The target is an MD-2-related lipid-recognition domain-containing protein from Oppiidae, a family of mites. The sequence shown may be a single domain of it.

Target sequence: MYRLMCLAVLVAFVSAKGLPYKDCAHHEVTDFEITGCTTNPCTLHKGSNITVTVEFVANQDSATAELDLIAKIGELELPIPAPDKNACHFMKCPLKKGETHKLVYPATIPAAAPTIEADVTAKLKGEHGDLVCGTVHGDIQD

Starting binder, a nanobody (VHH): QVQLQESGGGLVQPGGSLRLSCAASGTDSPPIVMGWYRQAPGKERELVASIIDGWLTHYAESVEGRFTISRDNVKNTLYLQMNSLKPEDTAMYYCRDFIRGSWGQGTQVTVSS

Co-folded model of the target and the binder:
Amino acid sequence: MYRLMCLAVLVAFVSAKGLPYKDCAHHEVTDFEITGCTTNPCTLHKGSNITVTVEFVANQDSATAELDLIAKIGELELPIPAPDKNACHFMKCPLKKGETHKLVYPATIPAAAPTIEADVTAKLKGEHGDLVCGTVHGDIQD
Amino acid sequence: QVQLQESGGGLVQPGGSLRLSCAASGTDSPPIVMGWYRQAPGKERELVASIIDGWLTHYAESVEGRFTISRDNVKNTLYLQMNSLKPEDTAMYYCRDFIRGSWGQGTQVTVSS
């Protein structure tokens, strides 16, 4: 009887609906979508408009939510400037611990972006620490 | 394996300027994710500036506003324009290709009265 395997499968199934991603927090995300993406790695096209949708269970009460983006390309890690770091402009704040919240973030892939692959880590930070953390491997193409 | 060759270092007075160059060769695909590191005597090598060509640059706080990283796609050459140089900028400067993990041999910058 594979009791450990059943538990491991149940823990591994905390992956959200939608686009697969690597969790770097505590599996708060329940649904994750990016326009034009069905797989990870995710192929995106220069100059296209996308919408990133994240549904998650708040792990804290927080009046604020700040978006941080970090790219890793080979050994280089650097912040990506988000157009608007205030995530409360794209979801209802304040956040209440235990409630489900939905972030809907419109973005444009820069036309000037090079053809490149990167791991992009997105963190949403509340007053008491990370609200969500996830990594997707992005592939920017023409 | 890409070959990287730095040049343009030298002795300069405080407040002066230098432009470092890093020529890349030995590859069919030009390196587009690159940076400049520096290492002062007795210190660890530190990232000074980085570029993702055509998109994004980033600078260490100690050089922001004084240094400018850029790249010439035709010459396959990375540049570091260093203005308002200070004695604490004295170091061996290295370029790096982040994708291939390659380093140049370095060029010395000395800022002294």
């Amino acid at each position: 009887m594979y009791r450990l395997m059943c538990l491991a499968v149940l823990v591994a199934f905390v992956s959200a609906k939608g686009l697969p991603y690597k969790d770097c927090a505590h599996h708060e995300v329940t649904d994750f979508e990016i326009t034009g993406c069905t797989t990870n790695p995710c192929t995106l096209h220069k100059g296209s408009n996308i919408t990133v949708t994240v549904e998650f269970v708040a792990n804290q009460d927080s009046a604020t939510a700040e978006l941080d983006l970090i790219a890793k390309i080979g050994e280089l890690e650097l912040p990506i400037p988000a157009p608007d770091k205030n995530a409360c402009h794209f979801m209802k704040c304040p956040l209440k611990k235990g409630e489900t919240h939905k972030l809907v973030y419109p973005a444009t892939i820069p036309a000037a972006a090079p053809t490149i692959e990167a791991d992009v880590t997105a963190k949403l930070k509340g007053e008491h620490g990370d609200l969500v953390c996830g990594t997707v491997h992005g592939d920017i193409q023409d | 394996q890409v070959q990287l060759q730095e040049s343009g270092g030298g002795l300069v007075q405080p407040g002066g300027s230098l432009r470092l160059s890093c020529a890349a060769s030995g590859t069919d695909s030009p390196p587009i994710v690159m940076g400049w590191y520096r290492q002062a005597p007795g210190k660890e090598r530190e990232l000074v500036a980085s570029i993702i060509d055509g998109w994004l640059t980033h600078y260490a706080e100690s050089v922001e506003g004084r240094f400018t990283i850029s790249r010439d796609n035709v010459k396959n050459t990375l540049y570091l324009q260093m203005n308002s140089l200070k004695p604490e900028d004295t170091a061996m400067y290295y370029c790096r290709d982040f994708i291939r993990g390659s380093w140049g041999q370095g060029t010395q910058v000395t800022v002294s009265s």

The site is a mostly nonpolar surface of strands and loops, running from Ile73 to Pro81 and from Pro110 to Ile116 of the target and including the acidic Glu75. Numbering is sequential along each chain and follows no antibody scheme. All structures and binding effects here are computed, not measured. Each mutant is compared with the parent sequence, meaning the best design so far.

## Mutant 1

Q: Phe98, in the binder's CDR3, rests against the target's Leu76. What does F98R do?

A: The mutant is predicted to bind far worse, and the parent sequence stays. No reliable pose emerges, perhaps because a charged side chain is a poor partner for leucine.

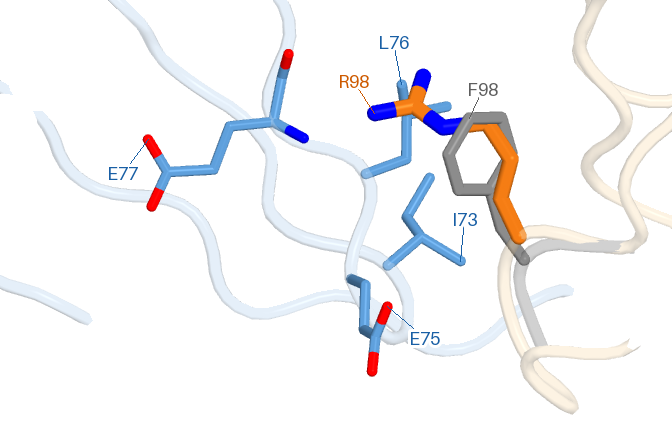
F98R overlaid on the parent pose, with the old side chain in gray, the new one in orange and target residues Ile73, Glu75, Leu76 and Glu77 in blue. These views use one predicted model apiece and draw its polar contacts as dashes; the description keeps to bonds found in a majority of the models.

## Mutant 2

Q: The binder's Gly54 (CDR2) grazes the target's Ala112, and its Ile99 (CDR3) lies against Ile73. How does G54V/I99F fare?

A: It is strongly disfavored by the calculation and is dropped. The binder cannot be placed with confidence. Both swaps add bulk and could cause crowding, but their effects cannot be separated.

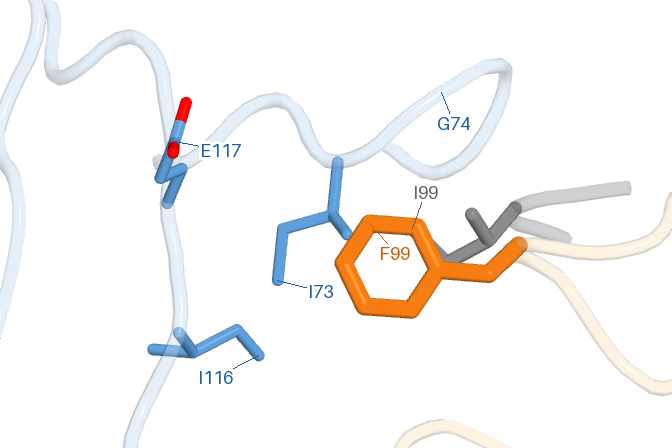
I99F with the target's Ile73, Gly74, Ile116 and Glu117.

## Mutant 3

Q: Val33, in the binder's CDR1, contacts the target's Ile73. What follows from V33M?

A: This mutant is expected to be a much weaker binder and is set aside. Its pose is uncertain. Methionine is also nonpolar, so its greater length is the likelier problem.

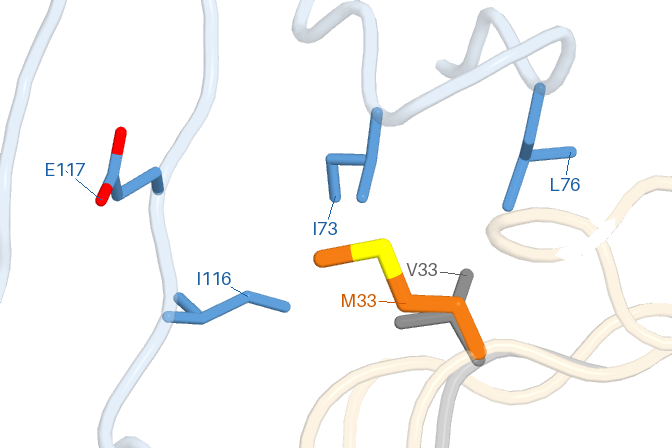
V33M overlaid on the parent pose, near the target's Ile73, Leu76 and Ile116.

## Mutant 4

Q: In the binder's CDR2, Trp55 lies on the target's Pro110, Ala113 and Pro114, while Leu56 meets Leu78 and Pro81. What comes of W55F/L56R?

A: It is predicted to bind better and becomes the parent sequence. Phe55 keeps the tryptophan's partners and adds Ala112, while Arg56 retains only Pro81. The target's Leu78 now meets the binder's His58 and no longer Ile52. The binder's Arg96 trades its salt bridge with the target's Glu75 for simple packing, and Phe98 gains a backbone-to-backbone hydrogen bond with that glutamate. A smaller ring may fit the proline-rich loop more neatly, but neither swap can be credited alone.

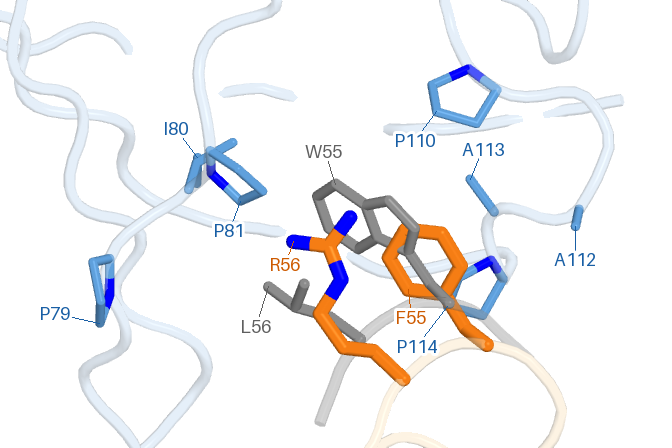
W55F/L56R with target residues including Pro81, Pro110, Ala112 and Pro114.

## Mutant 5

Q: The binder's Arg56 touches the target's Pro81, and its CDR2 neighbor His58 touches Leu78. How does R56I/H58W compare?

A: The pair is predicted to bind much more weakly and is not kept. No dependable pose shows why. Both swaps add hydrophobic surface, which by itself seems insufficient even at this nonpolar site.

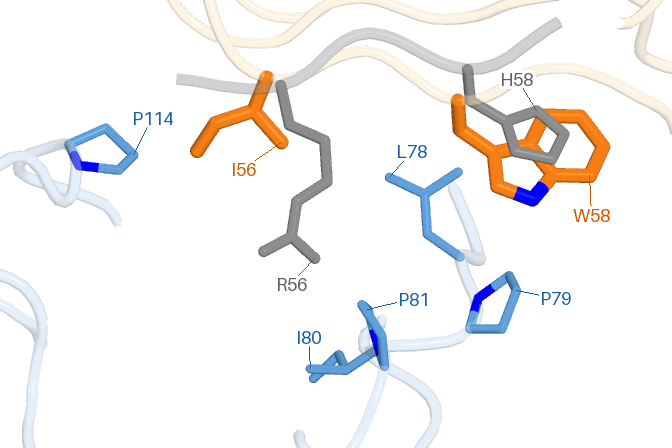
R56I/H58W with the target's Leu78, Pro79, Ile80, Pro81 and Pro114.

## Mutant 6

Q: The binder's Phe55 covers the target loop from Pro110 to Pro114, and its Phe98 contacts Glu75 and Leu76. What is the effect of F55L/F98W?

A: The mutant is heavily disfavored by the calculation, so the parent sequence stands. Its contacts are unresolved. Losing the ring at 55, enlarging the ring at 98, or both could be responsible.

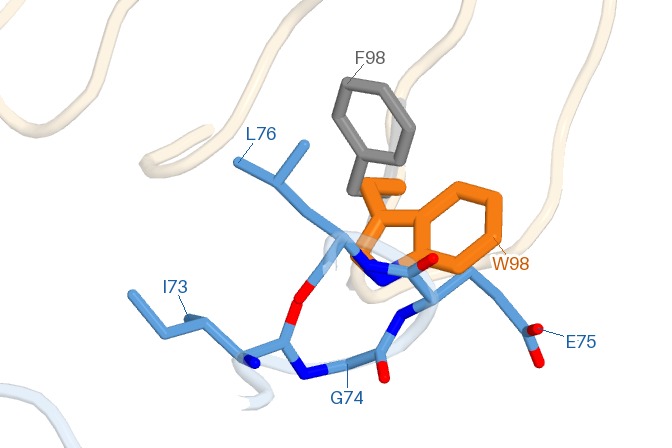
F98W overlaid on the parent pose, beside target residues Ile73 through Leu76.

## Mutant 7

Q: The binder's Phe98 sits against the target's Glu75 and Leu76, with a backbone hydrogen bond to the former. What happens with F98Y?

A: It is predicted to bind far worse and is discarded. No convincing complex forms in the model. Tyrosine adds only a hydroxyl, which suggests that this spot tolerates little extra length or polarity.

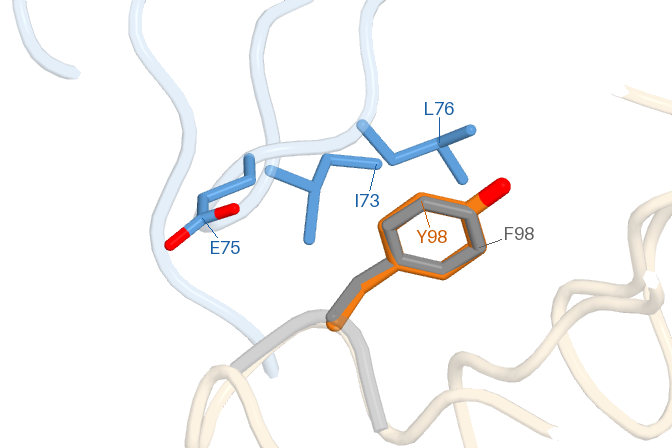
F98Y with the target's Ile73, Glu75 and Leu76.

## Mutant 8

Q: The binder's Val33 now touches the target's Ile73 and Leu76, while its His58 meets Leu78. How does V33Y/H58Y turn out?

A: A much weaker binder is expected, and neither swap is kept. The pose is unreliable. Tyrosine may be too large at 33, as methionine seems to be, although the swap at 58 could also contribute.

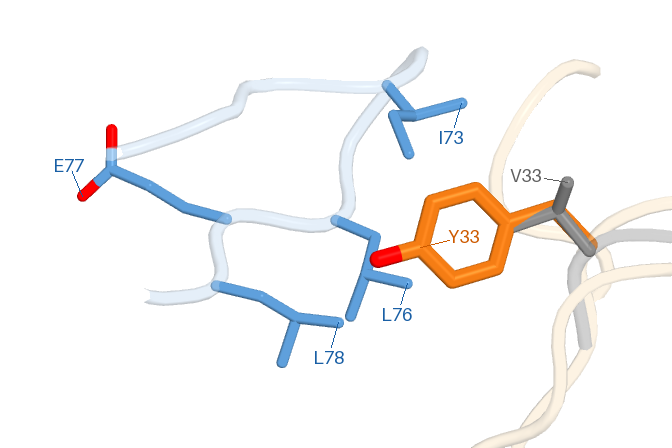
V33Y overlaid on the parent pose, near the target's Ile73, Leu76 and Leu78.

## Mutant 9

Q: The binder's Phe55 lies across the target's Pro110, Ala112, Ala113 and Pro114. What does F55I do?

A: The mutant is predicted to bind far more weakly and is dropped. It has no clear pose. Aromatic faces often stack well against proline, and a branched aliphatic side chain probably cannot reproduce that fit.

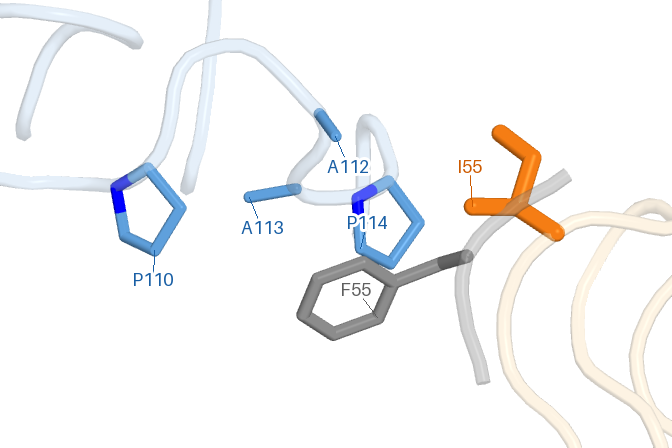
F55I with the target's Pro110, Ala112, Ala113 and Pro114.

## Mutant 10

Q: With the binder's Val33 against the target's Ile73 and Leu76, what is the result of V33H?

A: The swap is strongly disfavored by the calculation and is left behind. The binder's placement is uncertain. Histidine and methionine differ in polarity but are both larger than valine, so limited room is a plausible shared explanation.

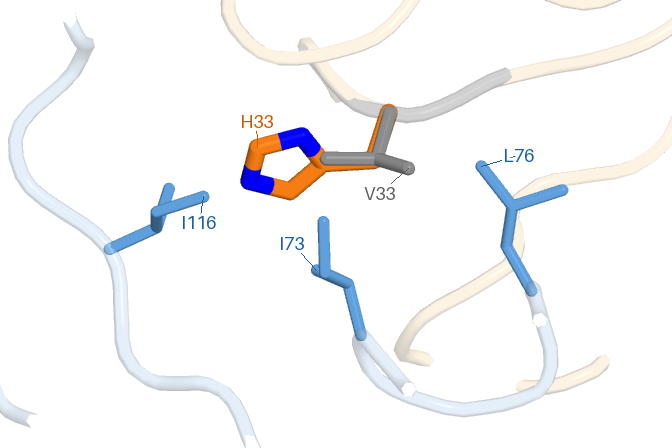
V33H overlaid on the parent pose, with the target's Ile73, Leu76 and Ile116.

## Mutant 11

Q: The ring of the binder's Phe55 contacts the prolines and alanines of the target loop. How does F55S fare?

A: It is expected to be a far weaker binder, leaving the parent sequence in place. No trustworthy pose is found. Serine, like isoleucine, lacks the broad flat face that this loop appears to prefer.

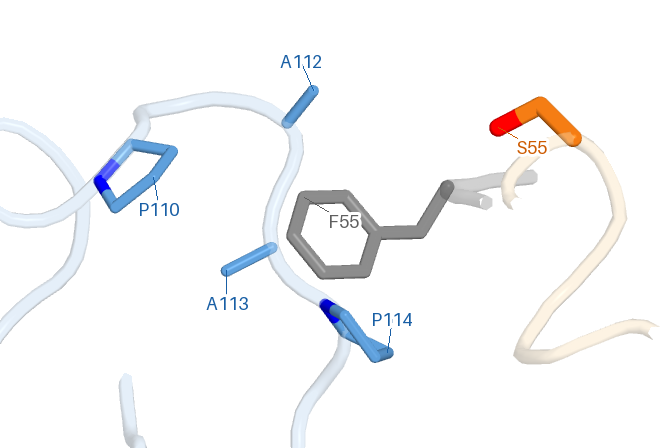
F55S overlaid on the parent pose, by the target's Pro110, Ala112, Ala113 and Pro114.

## Mutant 12

Q: In the binder's CDR2, Ser50 meets the target's Leu76, and Arg56 meets Pro81. What follows from S50M/R56M?

A: The pair is predicted to bind much worse and is not carried forward. New contacts cannot be assigned. Methionine might overfill the space at 50, or losing Arg56 might matter, and this mutant cannot distinguish the two.

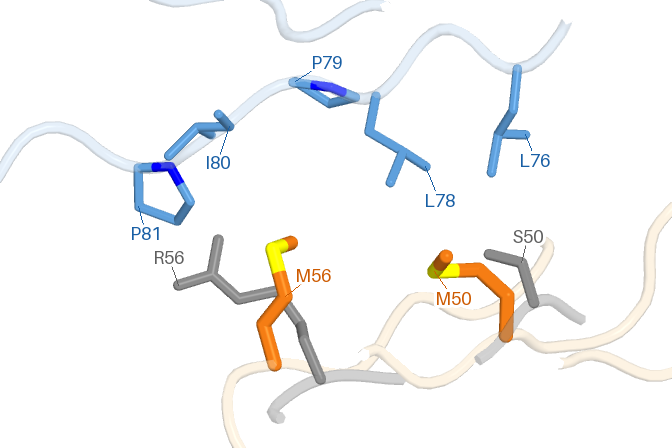
S50M/R56M with target residues including Leu76, Leu78 and Pro81.

## Mutant 13

Q: The binder's Gly54 makes only glancing contact with the target's Ala112. What is the effect of G54E?

A: It is heavily disfavored by the calculation, and glycine stays. The pose is unresolved, and so faint an original contact does not explain the loss. CDR2 may need glycine's backbone flexibility to position the neighboring Phe55.

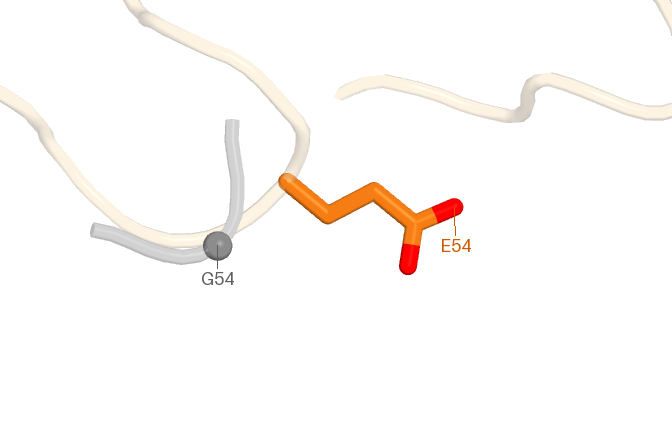
G54E, with no target residue close enough to be drawn.

## Mutant 14

Q: Asp28, in the binder's CDR1, has no persistent contact with the target. What does D28I do?

A: The mutant is predicted to bind more tightly and becomes the parent sequence. Ile28 has no lasting target contact either, but the binder's nearby Pro31 now rests on the target's Ile116. The effect is probably indirect, through a change in the shape of CDR1.

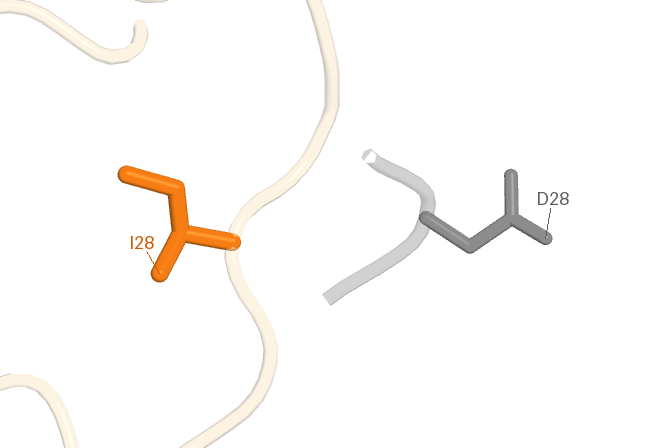
D28I, with the old binder overlaid on the new pose and no target residue near enough to show.

## Mutant 15

Q: The binder's Phe98 contacts the target's Leu76 and Glu75 and hydrogen-bonds to the Glu75 backbone. How does F98V compare?

A: It is favored by the calculation and is carried forward as the parent sequence. Val98 keeps Leu76 but gives up Glu75, hydrogen bond included. The target's Leu76 gains the binder's framework residue Leu47 as a partner and loses Val33. The binder's Arg56 settles against Pro81, while its Arg96 loses its packing contact with Glu75. Given the arginine and tyrosine results, a compact nonpolar side chain may best let the binder close around Leu76.

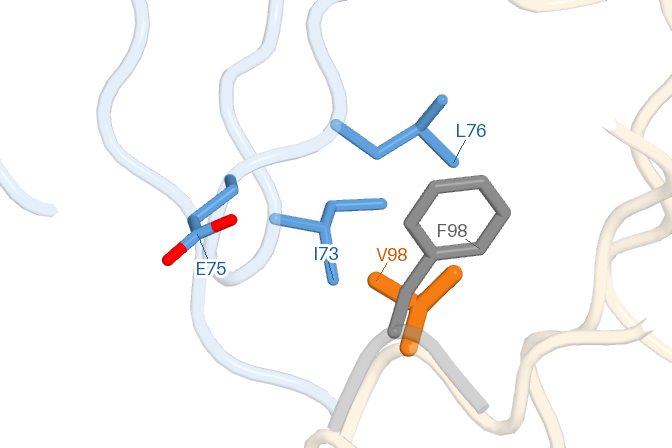
F98V with the target's Ile73, Glu75 and Leu76.

## Mutant 16

Q: The binder's Ser50 sits against the target's Leu76. What happens with S50N?

A: This mutant is predicted to bind much more weakly and is set aside. It yields no reliable pose. Asparagine, like the methionine tried earlier in a pair, is larger than serine, so space beside Leu76 is probably tight.

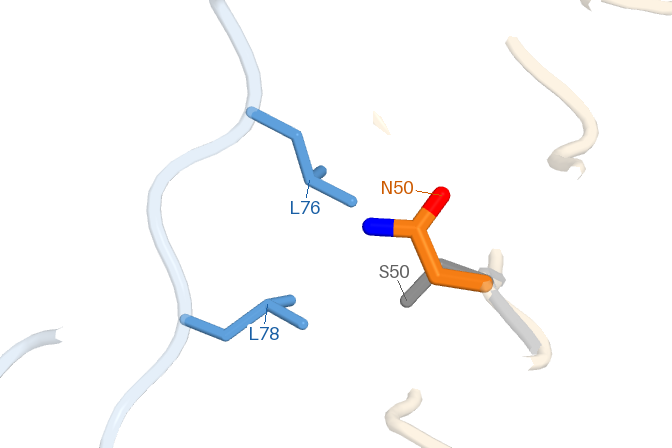
S50N overlaid on the parent pose, with the target's Leu76 and Leu78.

## Mutant 17

Q: The binder's Ile28 makes no steady contact with the target. What comes of I28D, now that Val98 is present?

A: The reversal is expected to be a far weaker binder, so Ile28 stays. Asp28 again has no lasting partner, and the target's Ile116 loses the binder's Pro31 and meets Ile99 instead. This supports the idea that position 28 acts by shaping CDR1.

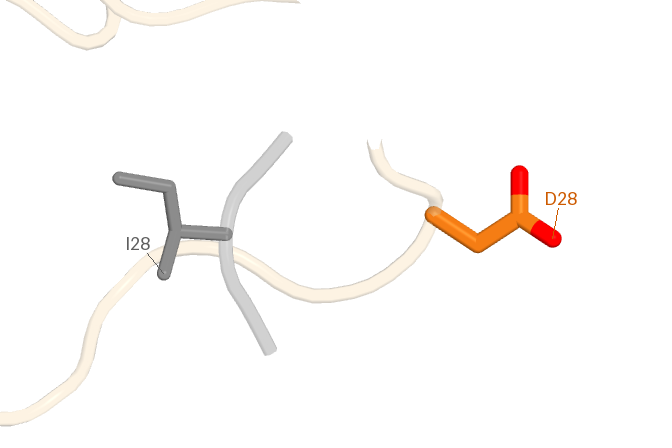
I28D, with the old binder overlaid on the new pose and no target residue within drawing range.

## Mutant 18

Q: Pro31, in the binder's CDR1, rests on the target's Ile116. How does P31Q fare?

A: It is predicted to bind far worse, and the parent sequence is retained. Gln31 finds no stable partner, although the binder's Arg96 regains packing against the target's Glu75. Proline likely supplies both a nonpolar contact and loop stiffness that glutamine lacks.

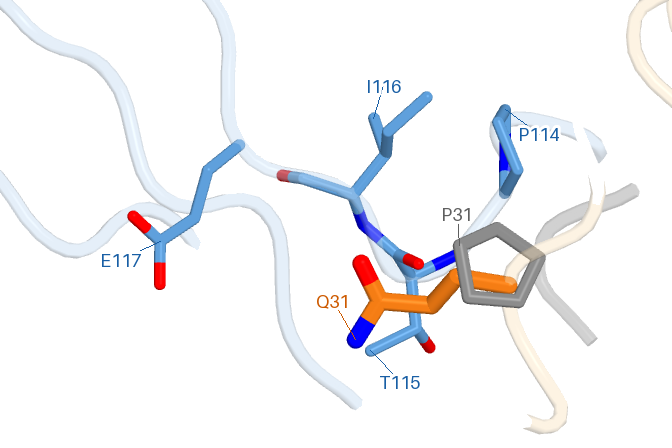
P31Q with the target's Pro114, Thr115, Ile116 and Glu117.

## The final design

The best design overall is mutant 15, which carries D28I/W55F/L56R/F98V. It is predicted to bind far better than the starting nanobody, and its interface is modelled with moderate confidence.

Final sequence: QVQLQESGGGLVQPGGSLRLSCAASGTISPPIVMGWYRQAPGKERELVASIIDGFRTHYAESVEGRFTISRDNVKNTLYLQMNSLKPEDTAMYYCRDVIRGSWGQGTQVTVSS

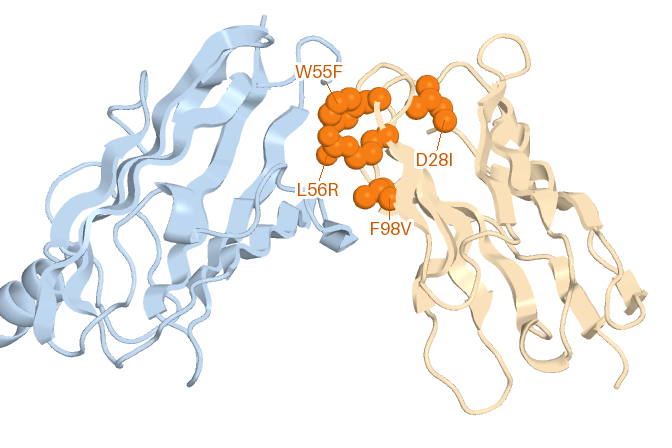
The whole final complex, with the target in pale blue, the binder in pale orange and the side chains that differ from the start as orange spheres.

## What this target wants

The predictions favor closely fitted nonpolar contact in two areas. The target's loop from Pro110 to Pro114 suits an aromatic ring at binder position 55, with the binder's Ile52 alongside on Pro114. The target's Leu76 is surrounded by the binder's Leu47, a small Ser50 and a compact, nonpolar Val98, while the short Val33 covers the target's Ile73.

Around these areas, the binder's Arg56 lies on Pro81, its His58 lies on Leu78 and Pro79, and its Arg96 forms a salt bridge with Glu75 in the final model. None of these is swapped alone, so their individual needs remain open. In CDR1, the predictions favor Pro31 against the target's Ile116, apparently helped by isoleucine rather than aspartate at 28.

They disfavor larger side chains at binder positions 33 and 50, isoleucine or serine at 55, arginine or tyrosine at 98, glutamate in place of Gly54 and glutamine in place of Pro31. On this surface, a close match in shape appears to count for more than added bulk.